# Mutations in an antibody Fv modelled against a plasmid stabilization system protein

## The starting design

The starting design was an antibody Fv set against a plasmid stabilization system protein from Bacillota, possibly a single domain of it.

Target: MKIHWRRSAVDSLISLDKWRREIELRPMAAFLRRYINEYFQRQDFSIYIPGKDVVIEGYPINLKLLLLSIGKSGPYKVFYRLEKDEIEILLVRHPRQNEI

Starting design: VH: DVQLQESGPSLVKPSQTLSLTCSVTGDYIPFLTWSWIRKFPGNRLEYMGFVTYSGLTGYNPSLKSRISITRDTSKNQYYLDLNSVTTEDTATYYCANGTAGYWGQGTLVTVSA VL: DIVLTQSPATLSVTPGNSVSLSCRASQSVEDDLHWYQQKSHESPRLLIKYIDRLESGIPSRFSGSGSGTDFTLSINSVETEDFGMYFCQQDKSTNITFGGGTKLEIK

In silico complex, binder last:
């Protein structure tokens, strides 16, 4: 399974680490990227597609939302698309990035 | 490989409902989103709408009041209903997967009295 | 609606020469710009997804470039099988639109 990180997804990880550095927390972007890649590589998409379908105004079609439980502050949201033979990762968000 | 085949009437009278079926066969991923797209005379393409595997839909706003896209996942069939057609709905109708990497062969539907 | 304007409407070319086809969006579509080819009596075929990612099985003479609102499909050394219609398409949101197309024809 090919996994493609869209620029928006990479930027969301960079923004996460910038925010974490400002509040003296350890960087998470490299860990999250590896964790998410390994998560998808372990999946058998002939059996199960992780997450749920979502239709969100202003966002692309064929979008899925995956909740990954990492830590106690709430799940990381991974917005992705499953195409015929690849995964496109659009955005990774943490619920608390907008809270300071 | 995935094969998509549209079926339905080739001629529909104005004010009637246009109903088409897309049948999906071959090596396919059943959890994909499926779309309907039409091509008018003069080569203009219009995206009509989609249905997800879980049954969520989205429609082109210009068609919203008269379009319905449904599915039967047990048959791998996806349906288009377009109500109250006019001659301006004459087009070749395609089904496709959500990112349009797979397209059906298309079916010409003529709307005339 | 995001309007995609393709130019030129028709492009005449001698096989062996290279061409560029333009697609301009009325507002930013970020990376969500795709290119399709449609030959006479055939269904559309996806050539390039996400601006510059070549679809499997498409010859390497096709390439895409651009960003935001201005996008280009390039064909190096056009072959006779390349003649037909070319469409850009955006899917930044659920309101998906296509360009009006460019007809590539033999000069």
């Amino acid at each position: 399974m090919k996994i493609h990180w869209r620029r928006s997804a990479v930027d969301s990880l960079i923004s996460l680490d910038k925010w974490r550095r400002e509040i003296e927390l350890r960087p998470m972007a490299a860990f999250l990227r590896r964790y998410i890649n390994e998560y998808f590589q372990r999946q058998d998409f002939s059996i199960y597609i992780p997450g749920k379908d979502v239709v969100i105004e202003g966002y692309p079609i064929n979008l899925k939302l995956l909740l990954l439980s990492i830590g106690k502050s709430g799940p990381y949201k991974v917005f992705y698309r499953l195409e015929k033979d690849e995964i496109e990762i659009l955005l990774v968000r943490h619920p608390r990035q907008n809270e300071i | 490989d995935v094969q998509l085949q549209e079926s339905g009437p080739s001629l529909v009278k104005p004010s009637q409902t246009l109903s088409l079926t897309c049948s999906v066969t071959g090596d396919y991923i059943p959890f994909l989103t499926w779309s309907w797209i039409r091509k008018f005379p003069g080569n203009r393409l219009e995206y009509m709408g989609f249905v997800t595997y879980s049954g969520l839909t989205g429609y082109n706003p210009s068609l919203k009041s008269r379009i319905s896209i449904t599915r039967d996942t047990s048959k791998n069939q996806y349906y288009l209903d377009l109500n109250s057609v006019t001659t301006e709905d004459t087009a070749t109708y395609y089904c496709a997967n959500g990112t349009a990497g797979y397209w059906g062969q298309g079916t010409l539907v003529t709307v005339s009295a | 609606d995001i309007v995609l304007t393709q130019s030129p409407a028709t492009l005449s070319v001698t096989p062996g020469n290279s061409v560029s086809l333009s697609c301009r969006a009325s507002q930013s579509v970020e990376d969500d710009l795709h290119w399709y080819q449609q030959k006479s009596h055939e269904s559309p075929r996806l050539l390039i997804k996400y601006i510059d990612r070549l679809e499997s099985g498409i010859p390497s003479r096709f390439s895409g470039s651009g960003s935001g609102t201005d996008f280009t499909l390039s064909i190096n050394s056009v072959e006779t099988e390349d003649f037909g219609m070319y469409f850009c398409q955006q899917d930044k949101s659920t309101n998906i639109t296509f360009g009006g197309g460019t007809k590539l024809e033999i000069k």

Residues are numbered sequentially along each chain, not by an antibody scheme. All structures and effects described here came from computation, not experiment.

The heavy chain's CDR-H2 lay along target loop residues Asp53, Val54 and Val55, and Ile61 of the target sat between the two antibody chains. The light chain faced a charged patch that included target Arg6, Arg81, Glu83, Glu86 and Glu88.

## Heavy-chain F50N/L56T/T99N

Heavy-chain Phe50 rested against target Val55 and Ile61, Leu56 against Asp53 through Val55, and Thr99 against Glu83. The mutant was a far poorer predicted binder and could not be placed reliably. Making Phe50 and Leu56 smaller and polar probably uncovered the target's hydrophobic loop.

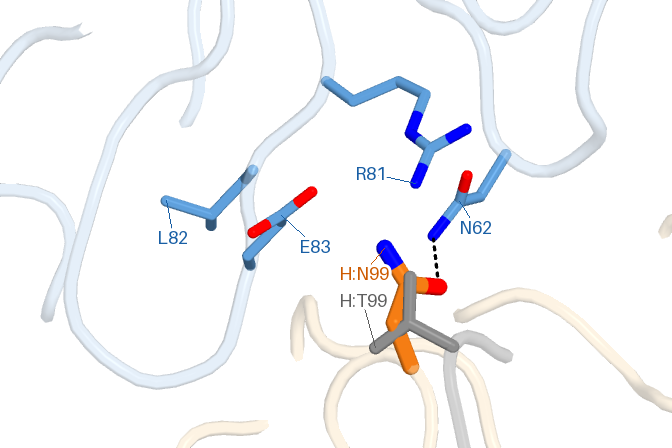
Heavy-chain T99N near target Asn62, Arg81 and Glu83, with the old side chain gray, the new one orange and target residues blue. Here and below, any dashes link polar atoms that lie close in one sampled model; the description keeps to bonds found in a majority of the models.

## Light-chain Y50W/R53Q

Light-chain Tyr50 hydrogen-bonded to target Arg81 and Glu83, while Arg53 touched His4 and formed a salt bridge with Glu88. Replacing both was computed to be strongly unfavorable, leaving the binding geometry uncertain. Losing a hydroxyl and a positive charge may have undone the pairing with this charged patch.

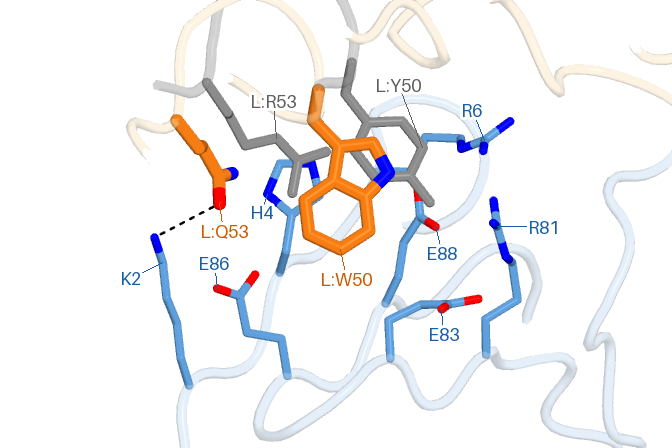
Light-chain Y50W/R53Q with target His4, Arg81, Glu83 and Glu88.

## Heavy-chain F31V/S54K and light-chain R53N

Heavy-chain Phe31 contacted target Ile49, heavy-chain Ser54 hydrogen-bonded to Asp53, and light-chain Arg53 paired with Glu88. This design was a much poorer predicted binder, with no dependable placement. Although lysine complements aspartate in charge, it may not have reproduced serine's short-range bond, and the other mutations could equally have been responsible.

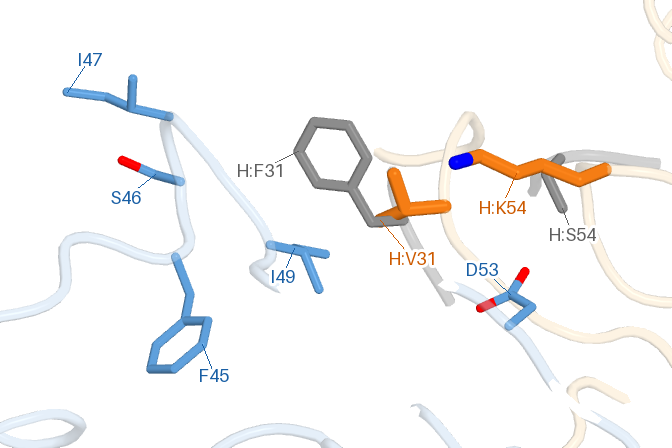
Heavy-chain F31V/S54K with target Ser46, Ile49 and Asp53.

## Heavy-chain L32V and light-chain Y50F/R53Y

Heavy-chain Leu32 only grazed target Leu82; light-chain Tyr50 and Arg53 engaged Arg81, Glu83 and Glu88. The combination was computed to be highly unfavorable, and its orientation was unresolved. The light chain retained a ring at position 50 but lost a hydroxyl there and a charge at 53, suggesting that aromatic bulk could not replace polar pairing.

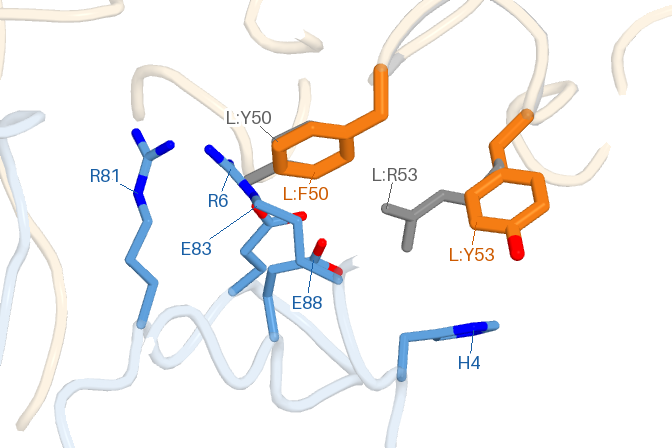
Light-chain Y50F/R53Y, overlaid on the earlier pose, with target Arg81, Glu83 and Glu88.

## Heavy-chain T57F and light-chain I96F

Heavy-chain Thr57 brushed target Val55, and light-chain Ile96 lay against Ile61. The double mutant was a far poorer predicted binder and lacked a trustworthy pose. Either new ring might have crowded the target loop.

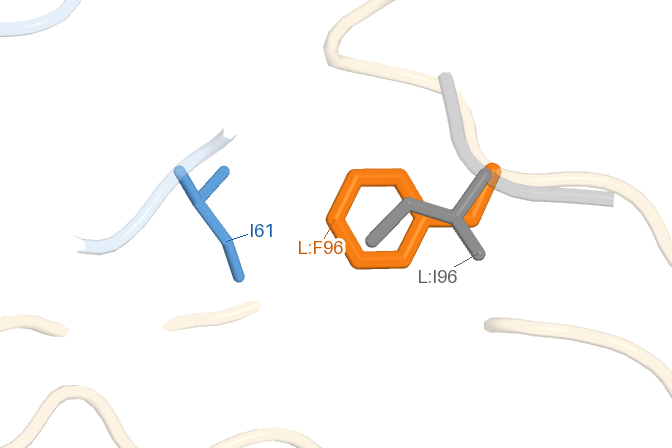
Light-chain I96F beside target Ile61.

## Heavy-chain F50W/S54D and light-chain T94F

Heavy-chain Phe50 and light-chain Thr94 both touched target Ile61, with Thr94 also bonding backbone to backbone with Tyr59. Heavy-chain Ser54 bonded to Asp53. These mutations were computed to be strongly unfavorable, and no reliable complex emerged. Crowding around target Ile61 and repulsion between the aspartates were both plausible causes.

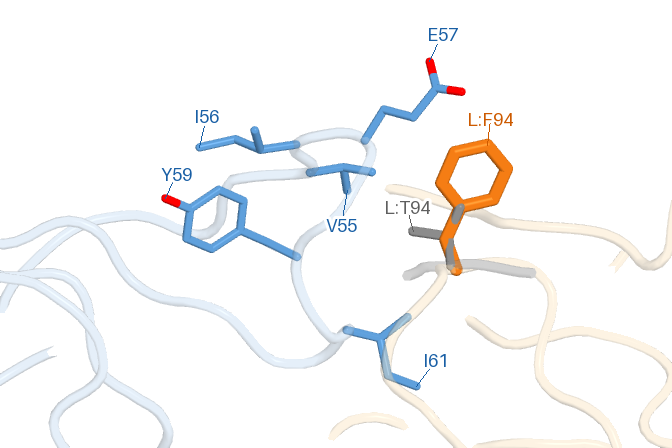
Light-chain T94F with target Val55, Tyr59 and Ile61.

## Heavy-chain T99N/Y102D

In CDR-H3, Thr99 contacted target Glu83 and Tyr102 lay against Lys84. The result was a much poorer predicted binder whose position was uncertain. The new aspartate may have lacked tyrosine's packing surface, or been repelled by the target's nearby glutamate.

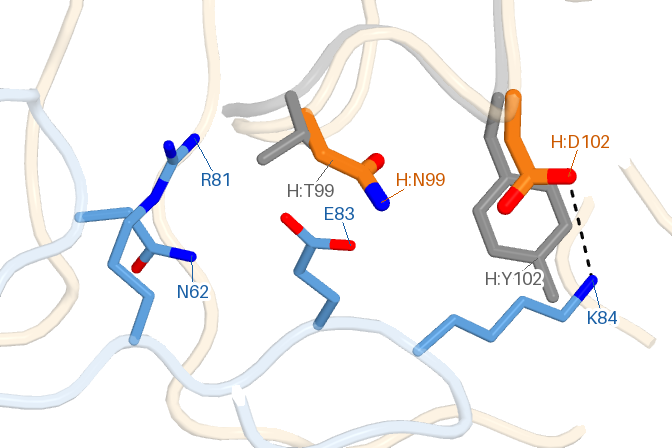
Heavy-chain T99N/Y102D with target Glu83 and Lys84.

## Heavy-chain L32Y/G101S

Heavy-chain Leu32 made marginal contact with target Leu82, and Gly101 had no consistent partner. This design was a better predicted binder and replaced the starting design as the running best. Tyr32 skimmed target Leu82 and Lys84, Ser101 settled against Lys84, and heavy-chain Tyr28 gained contact with Ser46. The pair probably added surface without disturbing the main polar bonds.

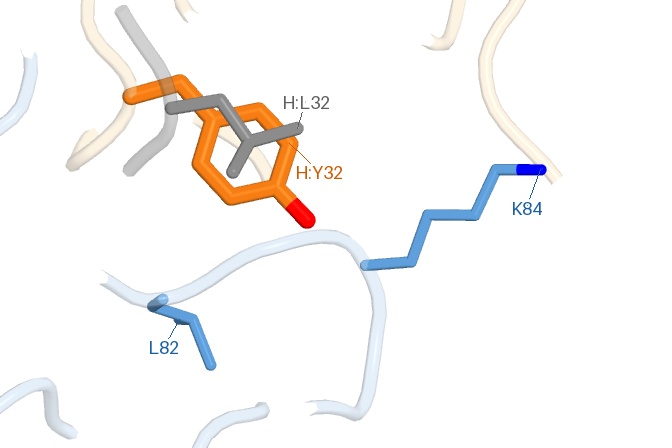
Heavy-chain L32Y with target Leu82 and Lys84.

## Heavy-chain T99N and light-chain Y50Q/R53K

Heavy-chain Thr99 touched target Glu83; light-chain Tyr50 bonded to Arg81 and Glu83, and Arg53 to His4 and Glu88. The change was computed to be unfavorable. Asn99 hydrogen-bonded to target Glu83 and Gln50 to Glu88, but Tyr50's bonds were gone and Lys53 merely grazed His4. Positive charge alone did not preserve the salt bridge, perhaps because lysine lacks arginine's broad guanidinium group.

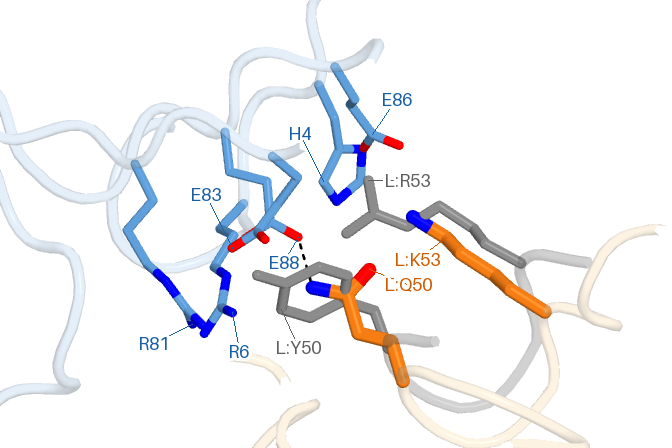
Light-chain Y50Q/R53K with target His4, Arg81, Glu83 and Glu88.

## Heavy-chain Y53F/S101Y and light-chain D91R

Heavy-chain Tyr53 brushed target Asp53, heavy-chain Ser101 touched Lys84, and light-chain Asp91 formed a salt bridge with Arg81. The design was a comparable predicted binder and was not retained. Phe53 remained peripheral, and Arg91 put like charge beside target Arg81. New bonds from heavy-chain Tyr101 to Lys84 and light-chain Asp31 to Arg6 may have compensated.

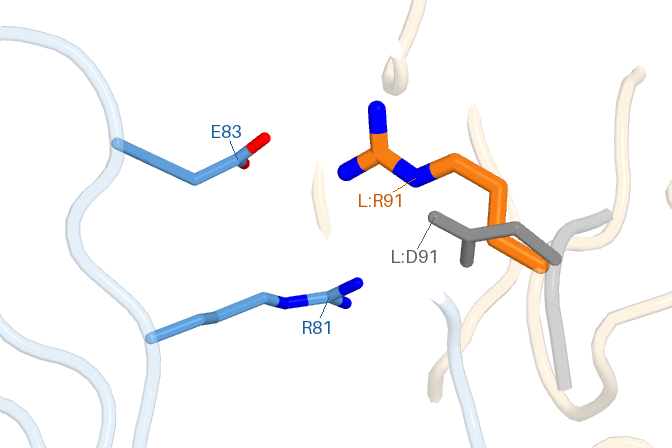
Light-chain D91R with target Arg81 and Glu83.

## Light-chain D32F/K92R

Light-chain Asp32 formed a salt bridge with target Arg6, while Lys92 skimmed Gly58 through Pro60. The pair was computed to be favorable and became the running best. Phe32 lay against target Pro60 and Leu90, Arg92 hydrogen-bonded to the Gly58 backbone, and light-chain Asp31 took over the Arg6 salt bridge. The design thus appeared to gain hydrophobic contact while keeping the charge pairing.

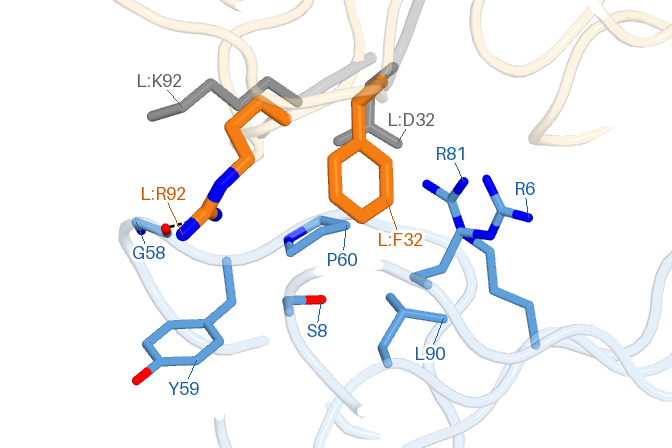
Light-chain D32F/K92R with target Arg6, Gly58, Pro60 and Leu90.

## Heavy-chain Y53G/G98S/T99S

Heavy-chain Tyr53 and Gly98 lightly touched target Asp53 and Ile61, respectively, and Thr99 contacted Glu83. The mutations were computed to be roughly neutral, so the running best stood. Ser98 hydrogen-bonded to target Asn62, Ser99 kept the Glu83 contact, and heavy-chain Phe31 gained a backbone bond to Lys64. Loss of light-chain Tyr50's bond to Glu83 may have offset these gains.

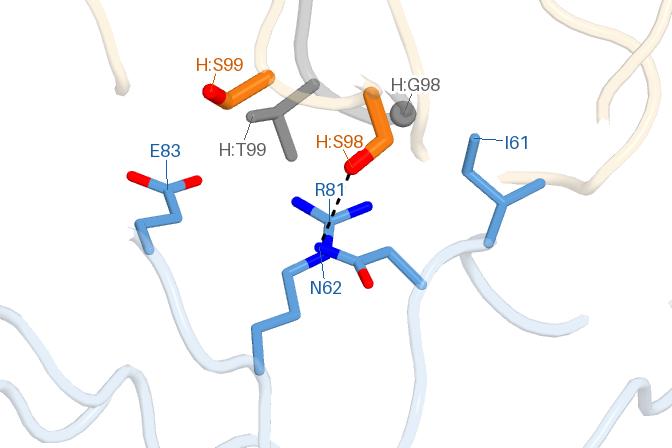
Heavy-chain G98S/T99S with target Ile61, Asn62 and Glu83.

## Heavy-chain F50V and light-chain E55W

Heavy-chain Phe50 covered target Val55 and Ile61, and light-chain Glu55 paired with Lys84. This was a far poorer predicted binder. Neither new residue maintained contact with the target, and light-chain Tyr50 lost its bond to Glu83. Valine was probably too short to reach the hydrophobic loop, although the lost salt bridge may also have mattered.

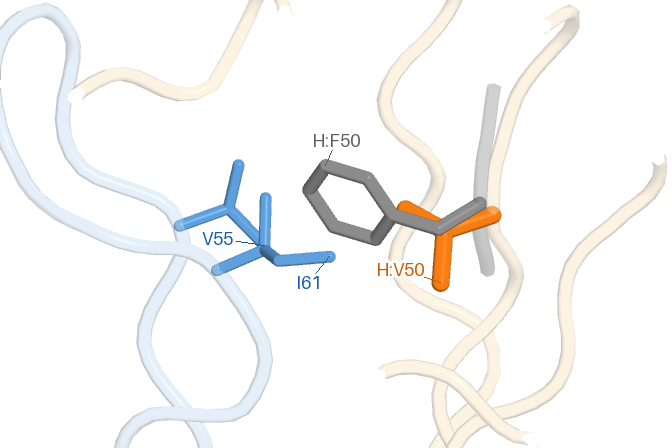
Heavy-chain F50V with target Val55 and Ile61.

## Heavy-chain T33Y/T52R and light-chain D31Y

Heavy-chain Thr33 and Thr52 hydrogen-bonded to target Asn62 and Asp53, respectively, and light-chain Asp31 paired with Arg6. The set was computed to be strongly unfavorable, with no well-defined docking position. The larger side chains may not have fitted where short polar ones had bonded closely.

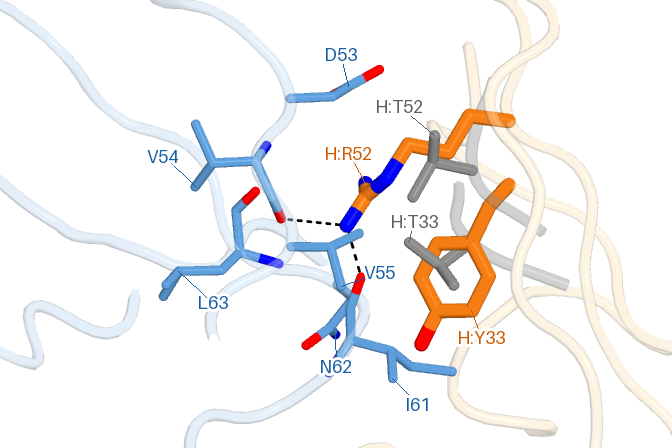
Heavy-chain T33Y/T52R with target Asp53, Val55 and Asn62.

## Heavy-chain L56Q/T99E and light-chain F32Y

Heavy-chain Leu56 lay along target Asp53 through Val55, heavy-chain Thr99 against Glu83, and light-chain Phe32 against Pro60 and Leu90. The mutant was a poorer predicted binder. Gln56 and Glu99 bonded to the target backbone at Asp53 and Lys84, respectively, and Tyr32 kept phenylalanine's contacts. Reduced hydrophobic cover at position 56, or placing Glu99 against target Glu83, may have outweighed the new bonds.

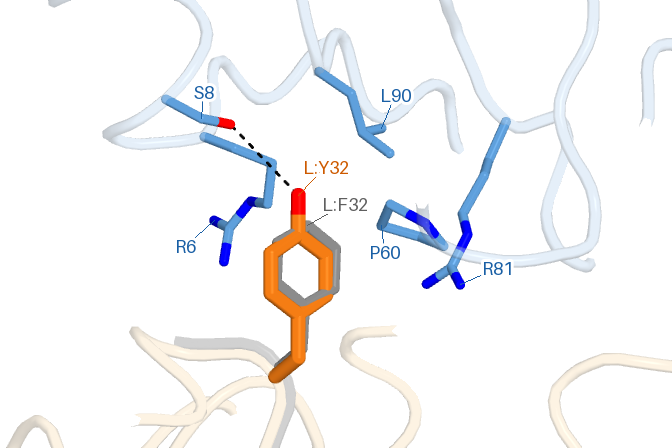
Light-chain F32Y with target Arg6, Pro60 and Leu90.

## Heavy-chain Y53G and light-chain R92K/I96V

Heavy-chain Tyr53 grazed target Asp53, light-chain Arg92 bonded to the Gly58 backbone, and light-chain Ile96 touched Ile61. The combination was computed to be favorable and became the running best. Gly53 made a backbone hydrogen bond to target Asp53, heavy-chain Phe31 made one to Lys64, and Val96 still reached Ile61. The restored Lys92 gave up the Gly58 bond, and light-chain Glu55 lost its Lys84 salt bridge. Smaller residues may have allowed closer seating, but Y53G had also appeared in a neutral design and could not be credited alone.

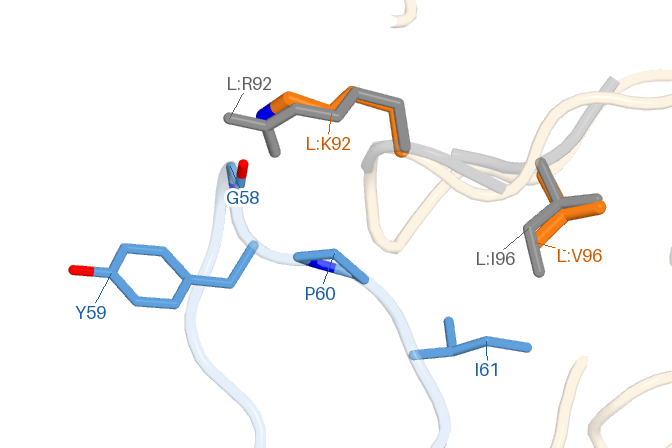
Light-chain R92K/I96V with target Gly58, Tyr59, Pro60 and Ile61.

## The final design and the target's preferences

The best design overall carried heavy-chain L32Y/Y53G/G101S and light-chain D32F/I96V. It was a far better predicted binder than the starting design, with a confidently modelled interface.

Final design: VH: DVQLQESGPSLVKPSQTLSLTCSVTGDYIPFYTWSWIRKFPGNRLEYMGFVTGSGLTGYNPSLKSRISITRDTSKNQYYLDLNSVTTEDTATYYCANGTASYWGQGTLVTVSA VL: DIVLTQSPATLSVTPGNSVSLSCRASQSVEDFLHWYQQKSHESPRLLIKYIDRLESGIPSRFSGSGSGTDFTLSINSVETEDFGMYFCQQDKSTNVTFGGGTKLEIK

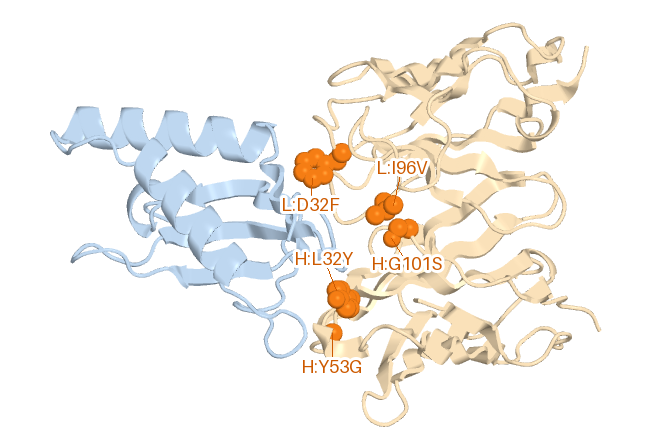
The final complex, with the target pale blue, the binder pale orange and side chains differing from the start as orange spheres.

Because mutations were made in groups, preferences at individual positions remained inferences. The predictions favored hydrophobic cover for target Val55 and Ile61, supplied by heavy-chain Phe50 and Leu56 and a compact light-chain Val96, together with light-chain Phe32 over Pro60 and Leu90. They favored short hydroxyl side chains at heavy-chain positions 33, 52 and 54 for target Asn62 and Asp53, with glycine accommodated at 53.

On the charged patch, the predictions favored light-chain Tyr50 bridging target Arg81 and Glu83, Arg53 pairing with Glu86 and Glu88, and Asp31 meeting Arg6. Every design that replaced light-chain Tyr50, light-chain Arg53 or heavy-chain Phe50 was a poorer predicted binder, whereas the salt bridges of light-chain Asp91 and Glu55 appeared more expendable. The changes to avoid, by these predictions, were added bulk around target Ile61, large or charged replacements for the short hydrogen-bonding residues, and polar substitutions over the hydrophobic loop.